# Redesigning a minibinder for a bacterial alpha/beta hydrolase

Our target is a bacterial enzyme of the alpha/beta hydrolase fold, and our binder is a 68-residue minibinder with three helices. Every structure and every outcome here is a computed prediction; nothing has been measured in an assay.

Target: MTRRYPGSVPLIDPPRRSTTLADGRRLTWQEFGVPDGEPVLYFHGGGSTGLEGGIFHREAVRNGIRLIAPNRPGAAGSSLCPGRPVGAYSDDVTELLDGLAVGTLACVGESNGGLVTMAVAATIPERIIGAVPVNPTLPWFDPVARQVSSRSAATGYRLIRYAPRLAAALERYSPARTRRSTSAPDADGPGPRVDPAGPPPGIEHDVGEFHRRVLTERAGRQALLAEMRWASARWGFDHYSIPVPLDIFCGAHDAQAPFALVLADRNPAARFHHFSFGHLGYSHPNARRRIIATVADYRDARR

Starting design: MSKEFRRSVENSKIYVEIWAEHLGENKEELLKKGQELVERFVKGEIKDEDEFLELLFKEFLEIVRRMQ

Structure prediction before any mutation:
Amino acid sequence: MTRRYPGSVPLIDPPRRSTTLADGRRLTWQEFGVPDGEPVLYFHGGGSTGLEGGIFHREAVRNGIRLIAPNRPGAAGSSLCPGRPVGAYSDDVTELLDGLAVGTLACVGESNGGLVTMAVAATIPERIIGAVPVNPTLPWFDPVARQVSSRSAATGYRLIRYAPRLAAALERYSPARTRRSTSAPDADGPGPRVDPAGPPPGIEHDVGEFHRRVLTERAGRQALLAEMRWASARWGFDHYSIPVPLDIFCGAHDAQAPFALVLADRNPAARFHHFSFGHLGYSHPNARRRIIATVADYRDARR
Amino acid sequence: MSKEFRRSVENSKIYVEIWAEHLGENKEELLKKGQELVERFVKGEIKDEDEFLELLFKEFLEIVRRMQ
């Protein structure tokens, strides 16, 4: 066992697997957790790869889960597929699951992966026993999402919508996802303001190292652009009517949380869960435990 | 008042500010209702930070529903 302190983030890089889809495109993926465990899909965030699924490796092991983390088009050896709406990715997921002889499973994903989680649950619900979007990307075409956005979030989405090449360039070179928290918790006094872009207090180094590794594996420029385009366009499914159990997790400090709460309130199948801190708060051990426990419970509830 | 309780009260004030920023011209309504919730928290009528957040979320949703 490595010299890890409580709350450490696993730094593993399992073998990348691949298959050829019916249209000749290559799809790659990585697996975490238990090789013969209960299958669960993990959908990575924008600009990321399936290596991101490693954040949940220990929780997956603890819960007997086989975590299957596919790389979306243009990421980590998966072939590009430009011009495609987000819901069409379910065709690739279907081919992957059929090739793995997996019938039904839960899915979980973070940020753009949270959007993908909802899209897959909406478009192939017969395969999805429950869906866990984490900090899901906002549907900017929805005026309600715009109404409950901060000024900074609105500026970010306008950049993506109207200057996607610049947005992709800033995302590729931005240190914000790896920025260390400058605040040390004072156990005896008021806590500092949590930086919504920064890692949770107390595990800042490990979260920073994990995300630095994930960004080293980042998707190429064309993949980033394709994802920014479909995330900022109409999604092609009713996000207020996802036809599977839906458990939305969001950092209470995250700019995406206010709409995620509204989304859960308006979706009959949804529940809203909060965790401490901002966007990277999902990496905290308590959040990881709660997210994976929720995922694990779907199969038990069907028994 | 314990240090843990004092921290929870300060965190709760921060959450009121953060969530109010998402309401545009209705910001002041959530700030007011959030301050009332903080006062109840200090009085011991709210047991912990999680219960505070659930009450804050209820107030937030009520305001958003009226914006429609």
């Amino acid at each position: 066992m490595t010299r890890r302190y409580p709350g450490s983030v696993p730094l593993i890089d399992p073998p990348r697997r691949s298959t050829t889809l019916a249209d000749g495109r290559r799809l790659t993926w990585q697996e975490f957790g238990v090789p013969d465990g209960e299958p669960v899909l993990y959908f990575h965030g924008g600009g990321s790869t399936g290596l991101e699924g490693g954040i949940f490796h220990r929780e997956a092991v603890r819960n007997g889960i086989r975590l299957i983390a596919p790389n979306r088009p243009g990421a980590a050896g998966s072939s590009l597929c430009p011009g495609r709406p987000v819901g069409a990715y379910s065709d690739d997921v279907t081919e992957l699951l059929d090739g793995l002889a997996v019938g039904t499973l839960a899915c979980v994903g973070e940020s753009n992966g949270g959007l993908v989680t909802m899209a897959v649950a909406a478009t192939i619900p017969e395969r999805i026993i429950g869906a866990v979007p984490v900090n899901p990307t906002l549907p900017w075409f929805d005026p309600v999402a715009r109404q409950v956005s901060s000024r900074s979030a609105a500026t970010g989405y306008r950049l993506i919508r109207y200057a996607p090449r610049l947005a992709a360039a800033l995302e590729r070179y931005s240190p914000a996802r790896t920025r260390r928290s400058t605040s040390a918790p004072d156990a005896d006094g008021p806590g500092p303001r949590v930086d919504p872009a920064g890692p949770p207090p107390g595990i800042e180094h490990d979260v920073g190292e994990f995300h630095r590794r994930v960004l080293t594996e980042r998707a190429g420029r064309q993949a980033l652009l394709a994802e920014m385009r479909w995330a900022s366009a109409r999604w092609g499914f009713d996000h207020y009517s996802i036809p599977v159990p839906l458990d939305i997790f969001c950092g209470a400090h995250d700019a995406q949380a206010p709409f995620a709460l509204v989304l859960a309130d308006r979706n009959p199948a949804a529940r809203f869960h909060h965790f401490s801190f901002g966007h990277l708060g999902y990496s905290h051990p308590n959040a990881r435990r709660r997210i994976i426990a929720t995922v694990a419970d779907y199969r038990d509830a069907r028994r | 008042m314990s240090k843990e309780f004092r921290r929870s009260v300060e965190n709760s004030k921060i959450y009121v500010e953060i969530w109010a920023e998402h309401l545009g011209e209705n910001k002041e309504e959530l700030l007011k209702k959030g301050q009332e919730l903080v006062e109840r928290f200090v009085k011991g009528e709210i047991k912990d930070e999680d219960e505070f957040l659930e009450l804050l979320f209820k107030e937030f949703l009520e305001i958003v529903r009226r914006m429609q």

Let's see how the starting design sits. Helices 1 and 3 of the binder carry the modelled contacts. On helix 1, Trp19 lies on the target's Ala257, Pro258 and Leu261, and its side chain hydrogen-bonds to the backbone of Ala252. His22 bonds to the backbone of the target's Val148 and Ser150, Arg7 bonds to the backbone of Ala187, and Glu17 pairs with Arg193. On helix 3, Phe57, Phe60, Leu61 and Val64 cover a greasy patch including Val148, Leu261 and Val262, while Arg65 forms a salt bridge with Asp265. Each variant below changes the best design so far, and the question is always the same: will the model like it?

## Glutamate for Asp50, isoleucine for Gln68

The first variant puts glutamate in place of Asp50 and isoleucine in place of Gln68. It comes out level in the prediction, so the starting design stays as our reference. Glu50 gains a hydrogen bond to the target's His274, which Asp50 hardly reaches. Ile68 gives up Gln68's hydrogen bond to the target's Gln147 and rests on Val144 instead. Ile14 also loses its contact with Arg193. Perhaps the gains and losses simply offset.

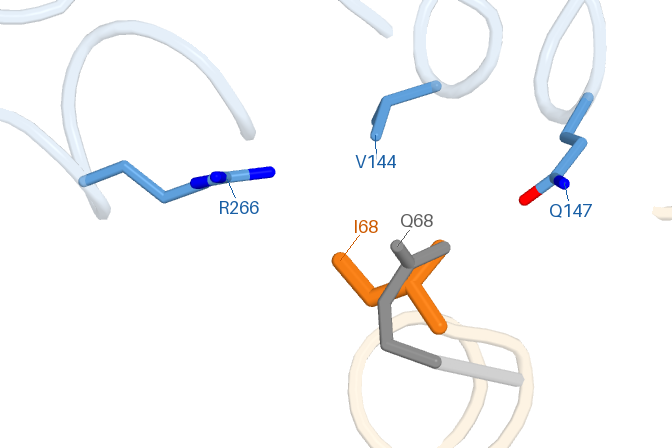
Isoleucine in place of Gln68, with the old side chain gray, the new one orange, and the target's Val144, Gln147 and Arg266 blue. Each close-up shows one of several predicted models, with close polar atoms joined by dashes; the text goes by what most predictions agree on, which may be fewer bonds.

## Glutamine for Arg7, glutamate for Phe60

Next, glutamine in place of Arg7 and glutamate in place of Phe60. The model predicts a large loss, and the starting design is kept. Phe60 had been sitting against the target's Val148 and Pro258, and Arg7 on Ala187. Now the model can't settle on a reliable placement, so there are no new contacts to read. A likely contributor is the charge Glu60 brings to a greasy spot, though the Arg7 swap may matter too.

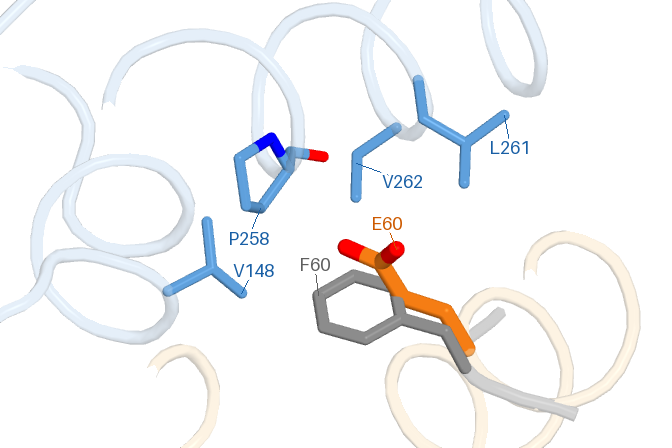
Glutamate in place of Phe60, laid onto the earlier design's pose, near the target's Val148, Pro258, Leu261 and Val262.

## Asparagine for Arg7 and Phe57, leucine for Met67

Here asparagine goes in place of both Arg7 and Phe57, and leucine in place of Met67. This variant is less likely to bind, by the model, and isn't carried forward. Asn57 still touches the target's Leu261 but loses Phe272 and His274. Asn7 loses Ala187, and Leu67 only grazes Gln147. Asn11 picks up Pro190, apparently too little to compensate. Asparagine is smaller and more polar than phenylalanine, which probably suits this patch poorly.

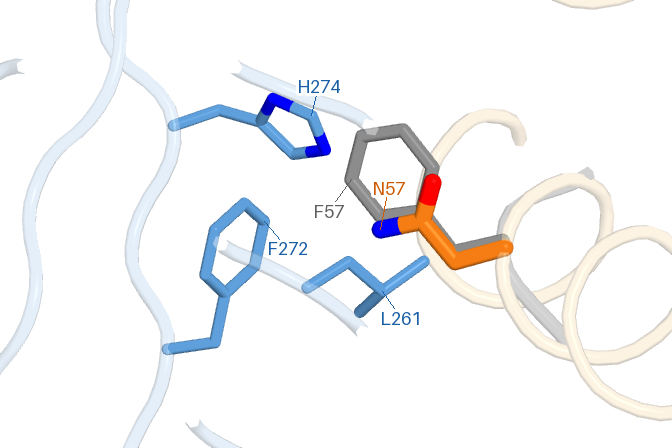
Asparagine in place of Phe57, with the target's Leu261, Phe272 and His274.

## Methionine for Glu10, tyrosine for Trp19, leucine for His22

Three swaps on helix 1: methionine in place of Glu10, tyrosine in place of Trp19 and leucine in place of His22. The modelled interface deteriorates, and the best design so far is unchanged. Position 10 has no steady contact either way. Tyr19 keeps the bond to the backbone of the target's Ala252 but loses Ala257 and Leu261. Leu22 still packs around Val148 and Ser150, yet its side chain can't hydrogen-bond to their backbone as His22 does. That lost polarity may be part of the cost.

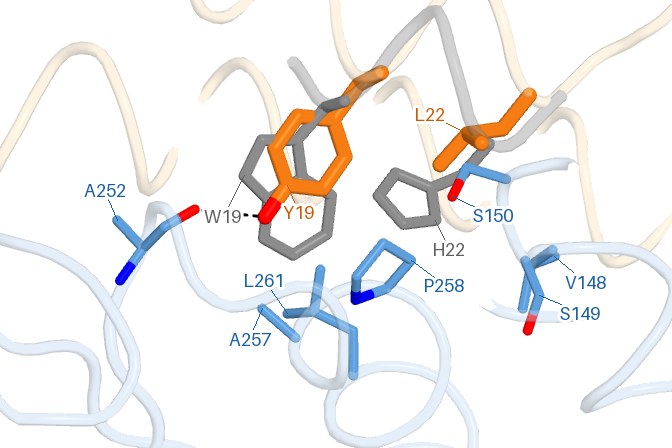
Tyrosine in place of Trp19 and leucine in place of His22, with the target's Val148, Ser149, Ser150, Ala252, Ala257, Pro258 and Leu261.

## Aspartate for Glu10, tyrosine for Leu61

Now aspartate in place of Glu10, and tyrosine in place of Leu61. The pair is expected to hurt badly, so we stay with the starting design. Leu61 lies against the target's Leu261, Val262 and Asp265; with the swaps, no dependable pose emerges. Since Glu10 had no steady contact, the bulkier, more polar Tyr61 is the likelier culprit, but the two aren't separated.

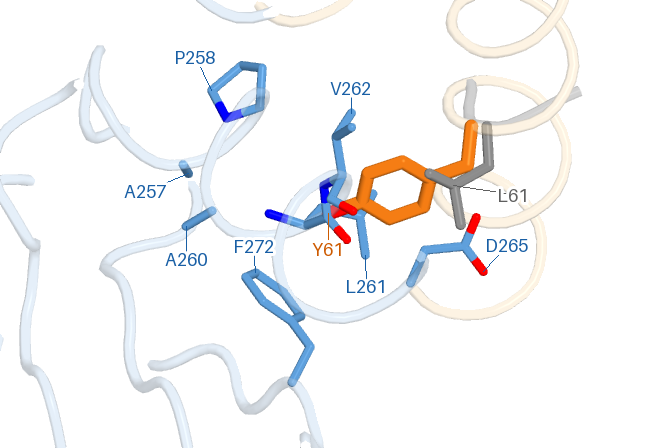
Tyrosine in place of Leu61, laid onto the earlier design's pose, near the target's Ala257, Pro258, Ala260, Leu261, Val262, Asp265 and Phe272.

## Methionine for Leu53, leucine for Phe57, isoleucine for Val64

These three are all greasy-for-greasy on helix 3: methionine in place of Leu53, leucine in place of Phe57 and isoleucine in place of Val64. Even so, the predicted loss is large, and the variant is set aside. Met53 keeps the target's His274. Leu57 keeps Leu261 and Phe272 but loses His274, and Ile64 nearly loses Val148 and Val262. His22 weakens as well, dropping its bond to the backbone of Ser150. Leucine has no aromatic ring to fill Phe57's space, which may contribute.

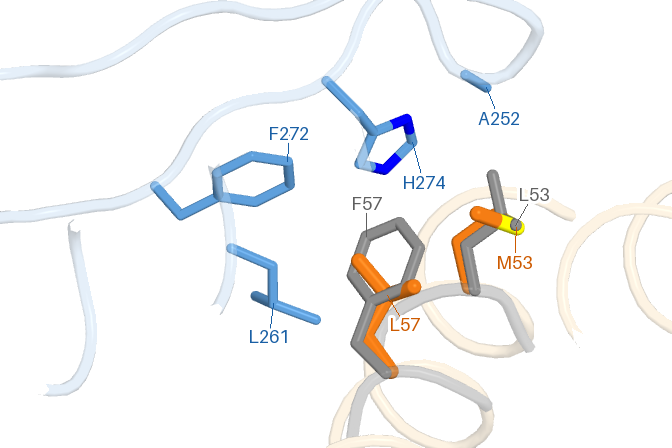
Methionine in place of Leu53 and leucine in place of Phe57, with the target's Ala252, Leu261, Phe272 and His274.

## Glutamate for Arg7, tyrosine for Trp19, alanine for Lys27

This variant has glutamate in place of Arg7, tyrosine in place of Trp19 and alanine in place of Lys27. It falls far behind in the prediction, leaving the starting design in place. Glu7 loses Arg7's contact with the target's Ala187. Tyr19 this time keeps every contact Trp19 had, and position 27 has no steady contact before or after. Val64 also loses Val262. These changes don't readily explain so large a loss.

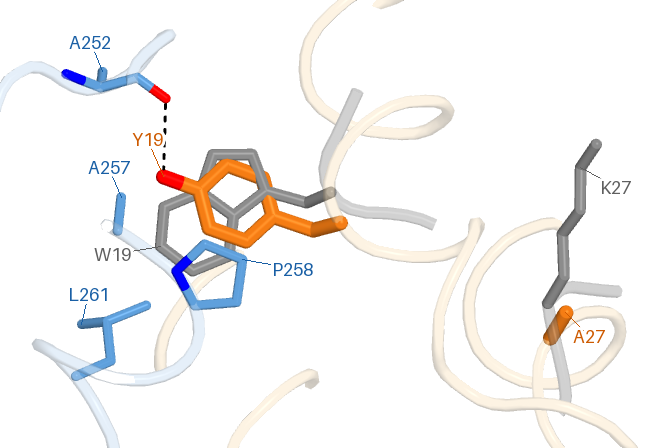
Tyrosine in place of Trp19 and alanine in place of Lys27, with the target's Ala252, Ala257, Pro258 and Leu261.

## Phenylalanine for Leu53, methionine for Phe60

Back to helix 3, with phenylalanine in place of Leu53 and methionine in place of Phe60. This one is more likely to bind, by the model, and becomes the best design so far. Phe53 stays on the target's His274, while Met60 trades Val148 for Leu261 and keeps Pro258. The whole pose shifts: Tyr15 now reaches His274 and hydrogen-bonds to Ser276, but Trp19 loses its bond to the backbone of Ala252. The larger aromatic ring at 53 may help beside His274, though we can't credit either swap alone.

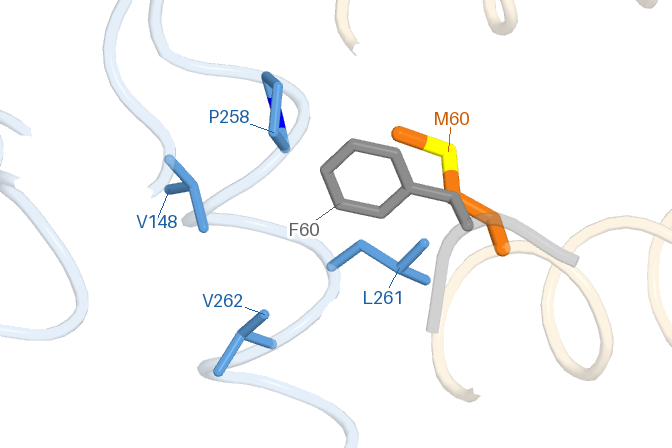
Methionine in place of Phe60, with the target's Val148, Pro258, Leu261 and Val262.

## Glycine for Leu61, phenylalanine for Met67

On that new reference, glycine goes in place of Leu61 and phenylalanine in place of Met67. A large predicted loss follows, and neither swap is kept. Leu61 had been covering the target's Leu261, Val262 and Asp265, while Met67 scarcely met Gln147. The model no longer offers a pose we can trust. Glycine has no side chain to cover anything, a plausible reason.

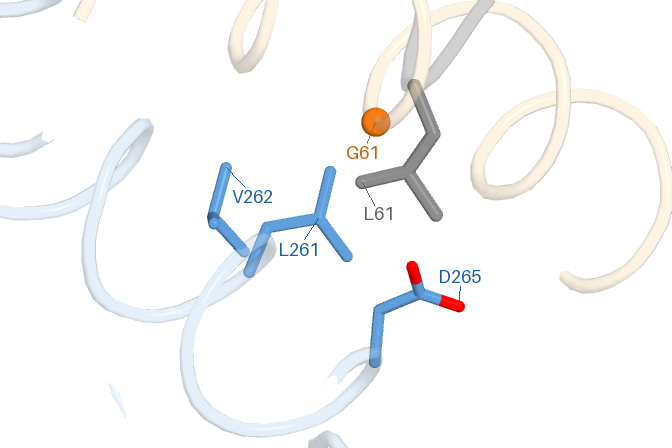
Glycine in place of Leu61, laid onto the earlier design's pose, near the target's Leu261, Val262 and Asp265.

## Threonine for Ile18, valine for His22, lysine for Leu61

Next come threonine in place of Ile18, valine in place of His22 and lysine in place of Leu61. The prediction turns sharply against this variant, and the reference holds. In the shifted pose, Ile18 touches the target's Ala252 and His253, and His22 bonds to the backbone of Ala252. With all three swapped, the placement becomes unreliable. Lys61 puts a charge beside Leu261 and Val262, which may hurt, but the other two swaps could share the blame.

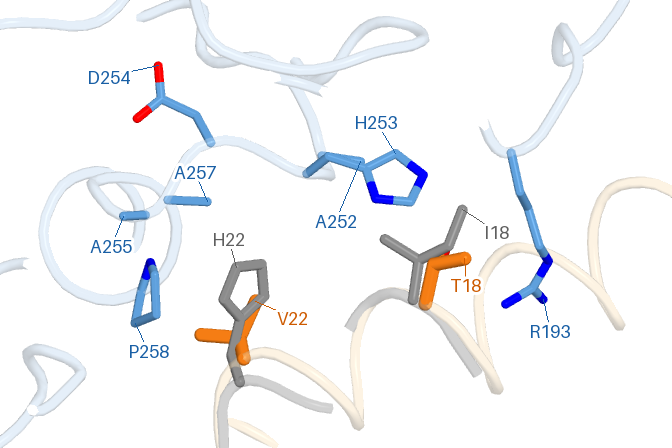
Threonine in place of Ile18 and valine in place of His22, laid onto the earlier design's pose, near the target's Arg193, Ala252, His253, Asp254, Ala255, Ala257 and Pro258.

## Lysine for Phe5, phenylalanine for Ile18 and Met60

Now lysine in place of Phe5, and phenylalanine in place of both Ile18 and Met60. The modelled interface improves, and this becomes the best design so far. Phe18 keeps the target's His253 and trades Ala252 for Asp254. Phe60 is back on Val148 and Pro258. The pose shifts again, and Trp19 recovers its bond to the backbone of Ala252, while Tyr15 swaps His274 and Ser276 for His253. Position 5 has no steady contact either way. The larger ring at 18 may help, but the swaps came together.

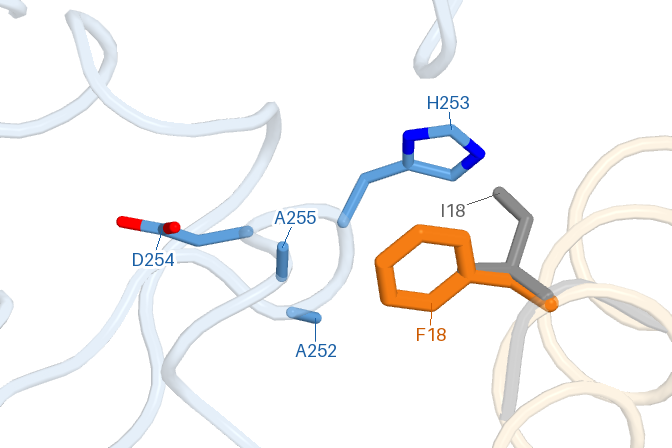
Phenylalanine in place of Ile18, with the old binder laid onto the new pose, near the target's Ala252, His253, Asp254 and Ala255.

## Tyrosine for Phe53 and Arg65, leucine for Phe60

Here tyrosine replaces both Phe53 and Arg65, and leucine goes in place of Phe60. It is expected to hurt a great deal, so we keep the previous design. Phe53 had been touching the target's Ala252 and His274, and Arg65 pairing with Asp265. No convincing pose survives. Tyrosine lacks arginine's positive charge, so losing that pairing is one plausible cost among three.

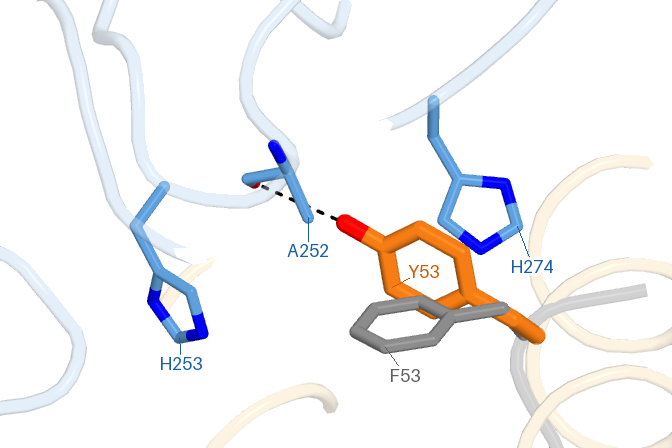
Tyrosine in place of Phe53, with the target's Ala252, His253 and His274.

## Glutamine for Leu61, tyrosine for Met67

This variant carries glutamine in place of Leu61 and tyrosine in place of Met67. It comes out far behind in the prediction and goes no further. Gln61 holds on to the target's Leu261 and Asp265 but loses Val262. Tyr67 keeps Gln147 and adds Val148, while Gln68 loses its hydrogen bond to Gln147. A polar side chain at 61 is probably a poor match for its greasy neighbors.

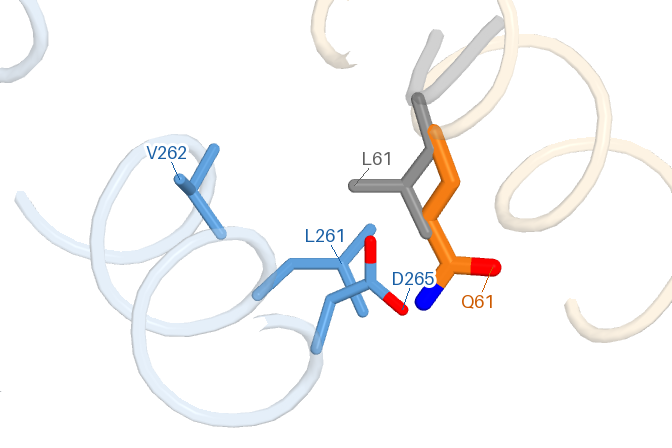
Glutamine in place of Leu61, with the target's Leu261, Val262 and Asp265.

## Glutamate for Phe60, arginine for Gln68

Glutamate in place of Phe60 returns, now with arginine in place of Gln68. Again the predicted loss is large, and the best design so far stands. Phe60's contacts with the target's Val148 and Pro258, and Gln68's bond to Gln147, give way to no reliable pose. Glu60 has now failed in two different pairings, which fits the idea that charge is unwelcome here.

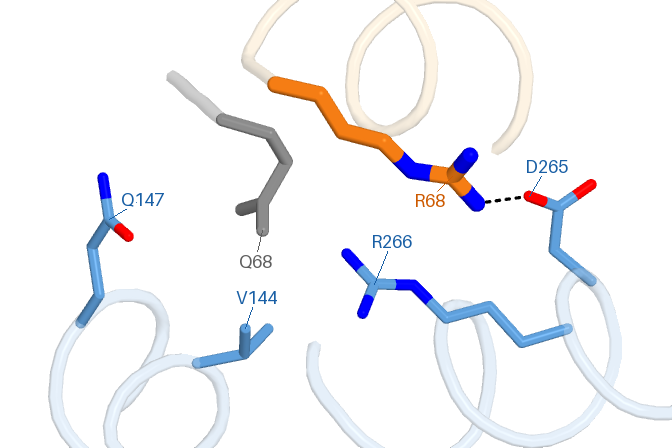
Arginine in place of Gln68, with the target's Val144, Gln147, Asp265 and Arg266.

## Isoleucine for Trp19, glutamate for Phe57

Finally, isoleucine in place of Trp19 and glutamate in place of Phe57. The model strongly disfavors the pair, and it is dropped. Trp19 had been bonding to the backbone of the target's Ala252 and lying on Leu261, with Phe57 on Leu261, Phe272 and His274. The pose is lost. Isoleucine's side chain can't hydrogen-bond, and Glu57 adds charge to a greasy patch; either could be responsible.

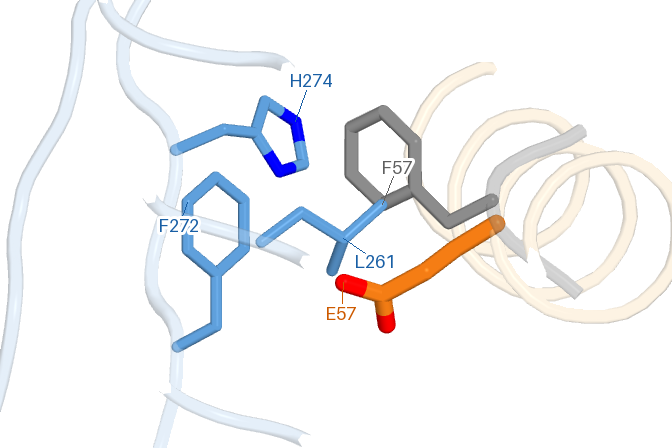
Glutamate in place of Phe57, laid onto the earlier design's pose, near the target's Leu261, Phe272 and His274.

## The design we end with

The overall best is the variant that brought in Lys5 and Phe18 and restored Phe60, on top of the earlier Phe53. It is predicted to be a large gain over the start.

Final design: MSKEKRRSVENSKIYVEFWAEHLGENKEELLKKGQELVERFVKGEIKDEDEFFELLFKEFLEIVRRMQ

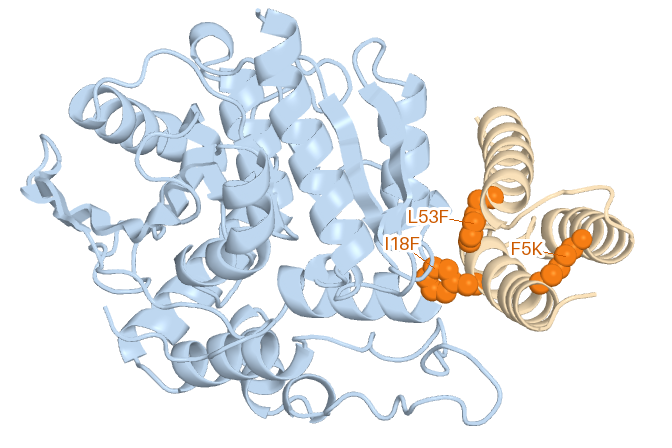
The whole final complex, with the target pale blue, the binder pale orange, and the side chains that differ from the start as orange spheres.

## What this target wants from a binder

The predictions favor two helices pressing a mostly greasy, aromatic face onto the target. On helix 3, keep leucine at 61: tyrosine, glycine, lysine and glutamine all sit in variants with large predicted losses. Keep phenylalanine at 57, where asparagine, leucine and glutamate all accompany losses. Position 60 wants a greasy side chain; phenylalanine and methionine both appear in improved designs, and glutamate should be avoided. Phenylalanine at 53 looks favorable, and arginine at 65 offers a charge partner for the target's Asp265.

On helix 1, tryptophan at 19 and histidine at 22 combine packing with hydrogen bonds to the target's backbone, and every variant replacing either one loses ground. Phenylalanine at 18 looks promising beside the target's His253.

Keep some doubt, because every variant combines swaps. Replacing Arg7 always accompanies a loss, yet in the final model it sits near the target's Arg193, a like charge, so its role is unclear. The safest reading is to protect the greasy core, keep charge out of it, and place polar groups where the target offers a partner.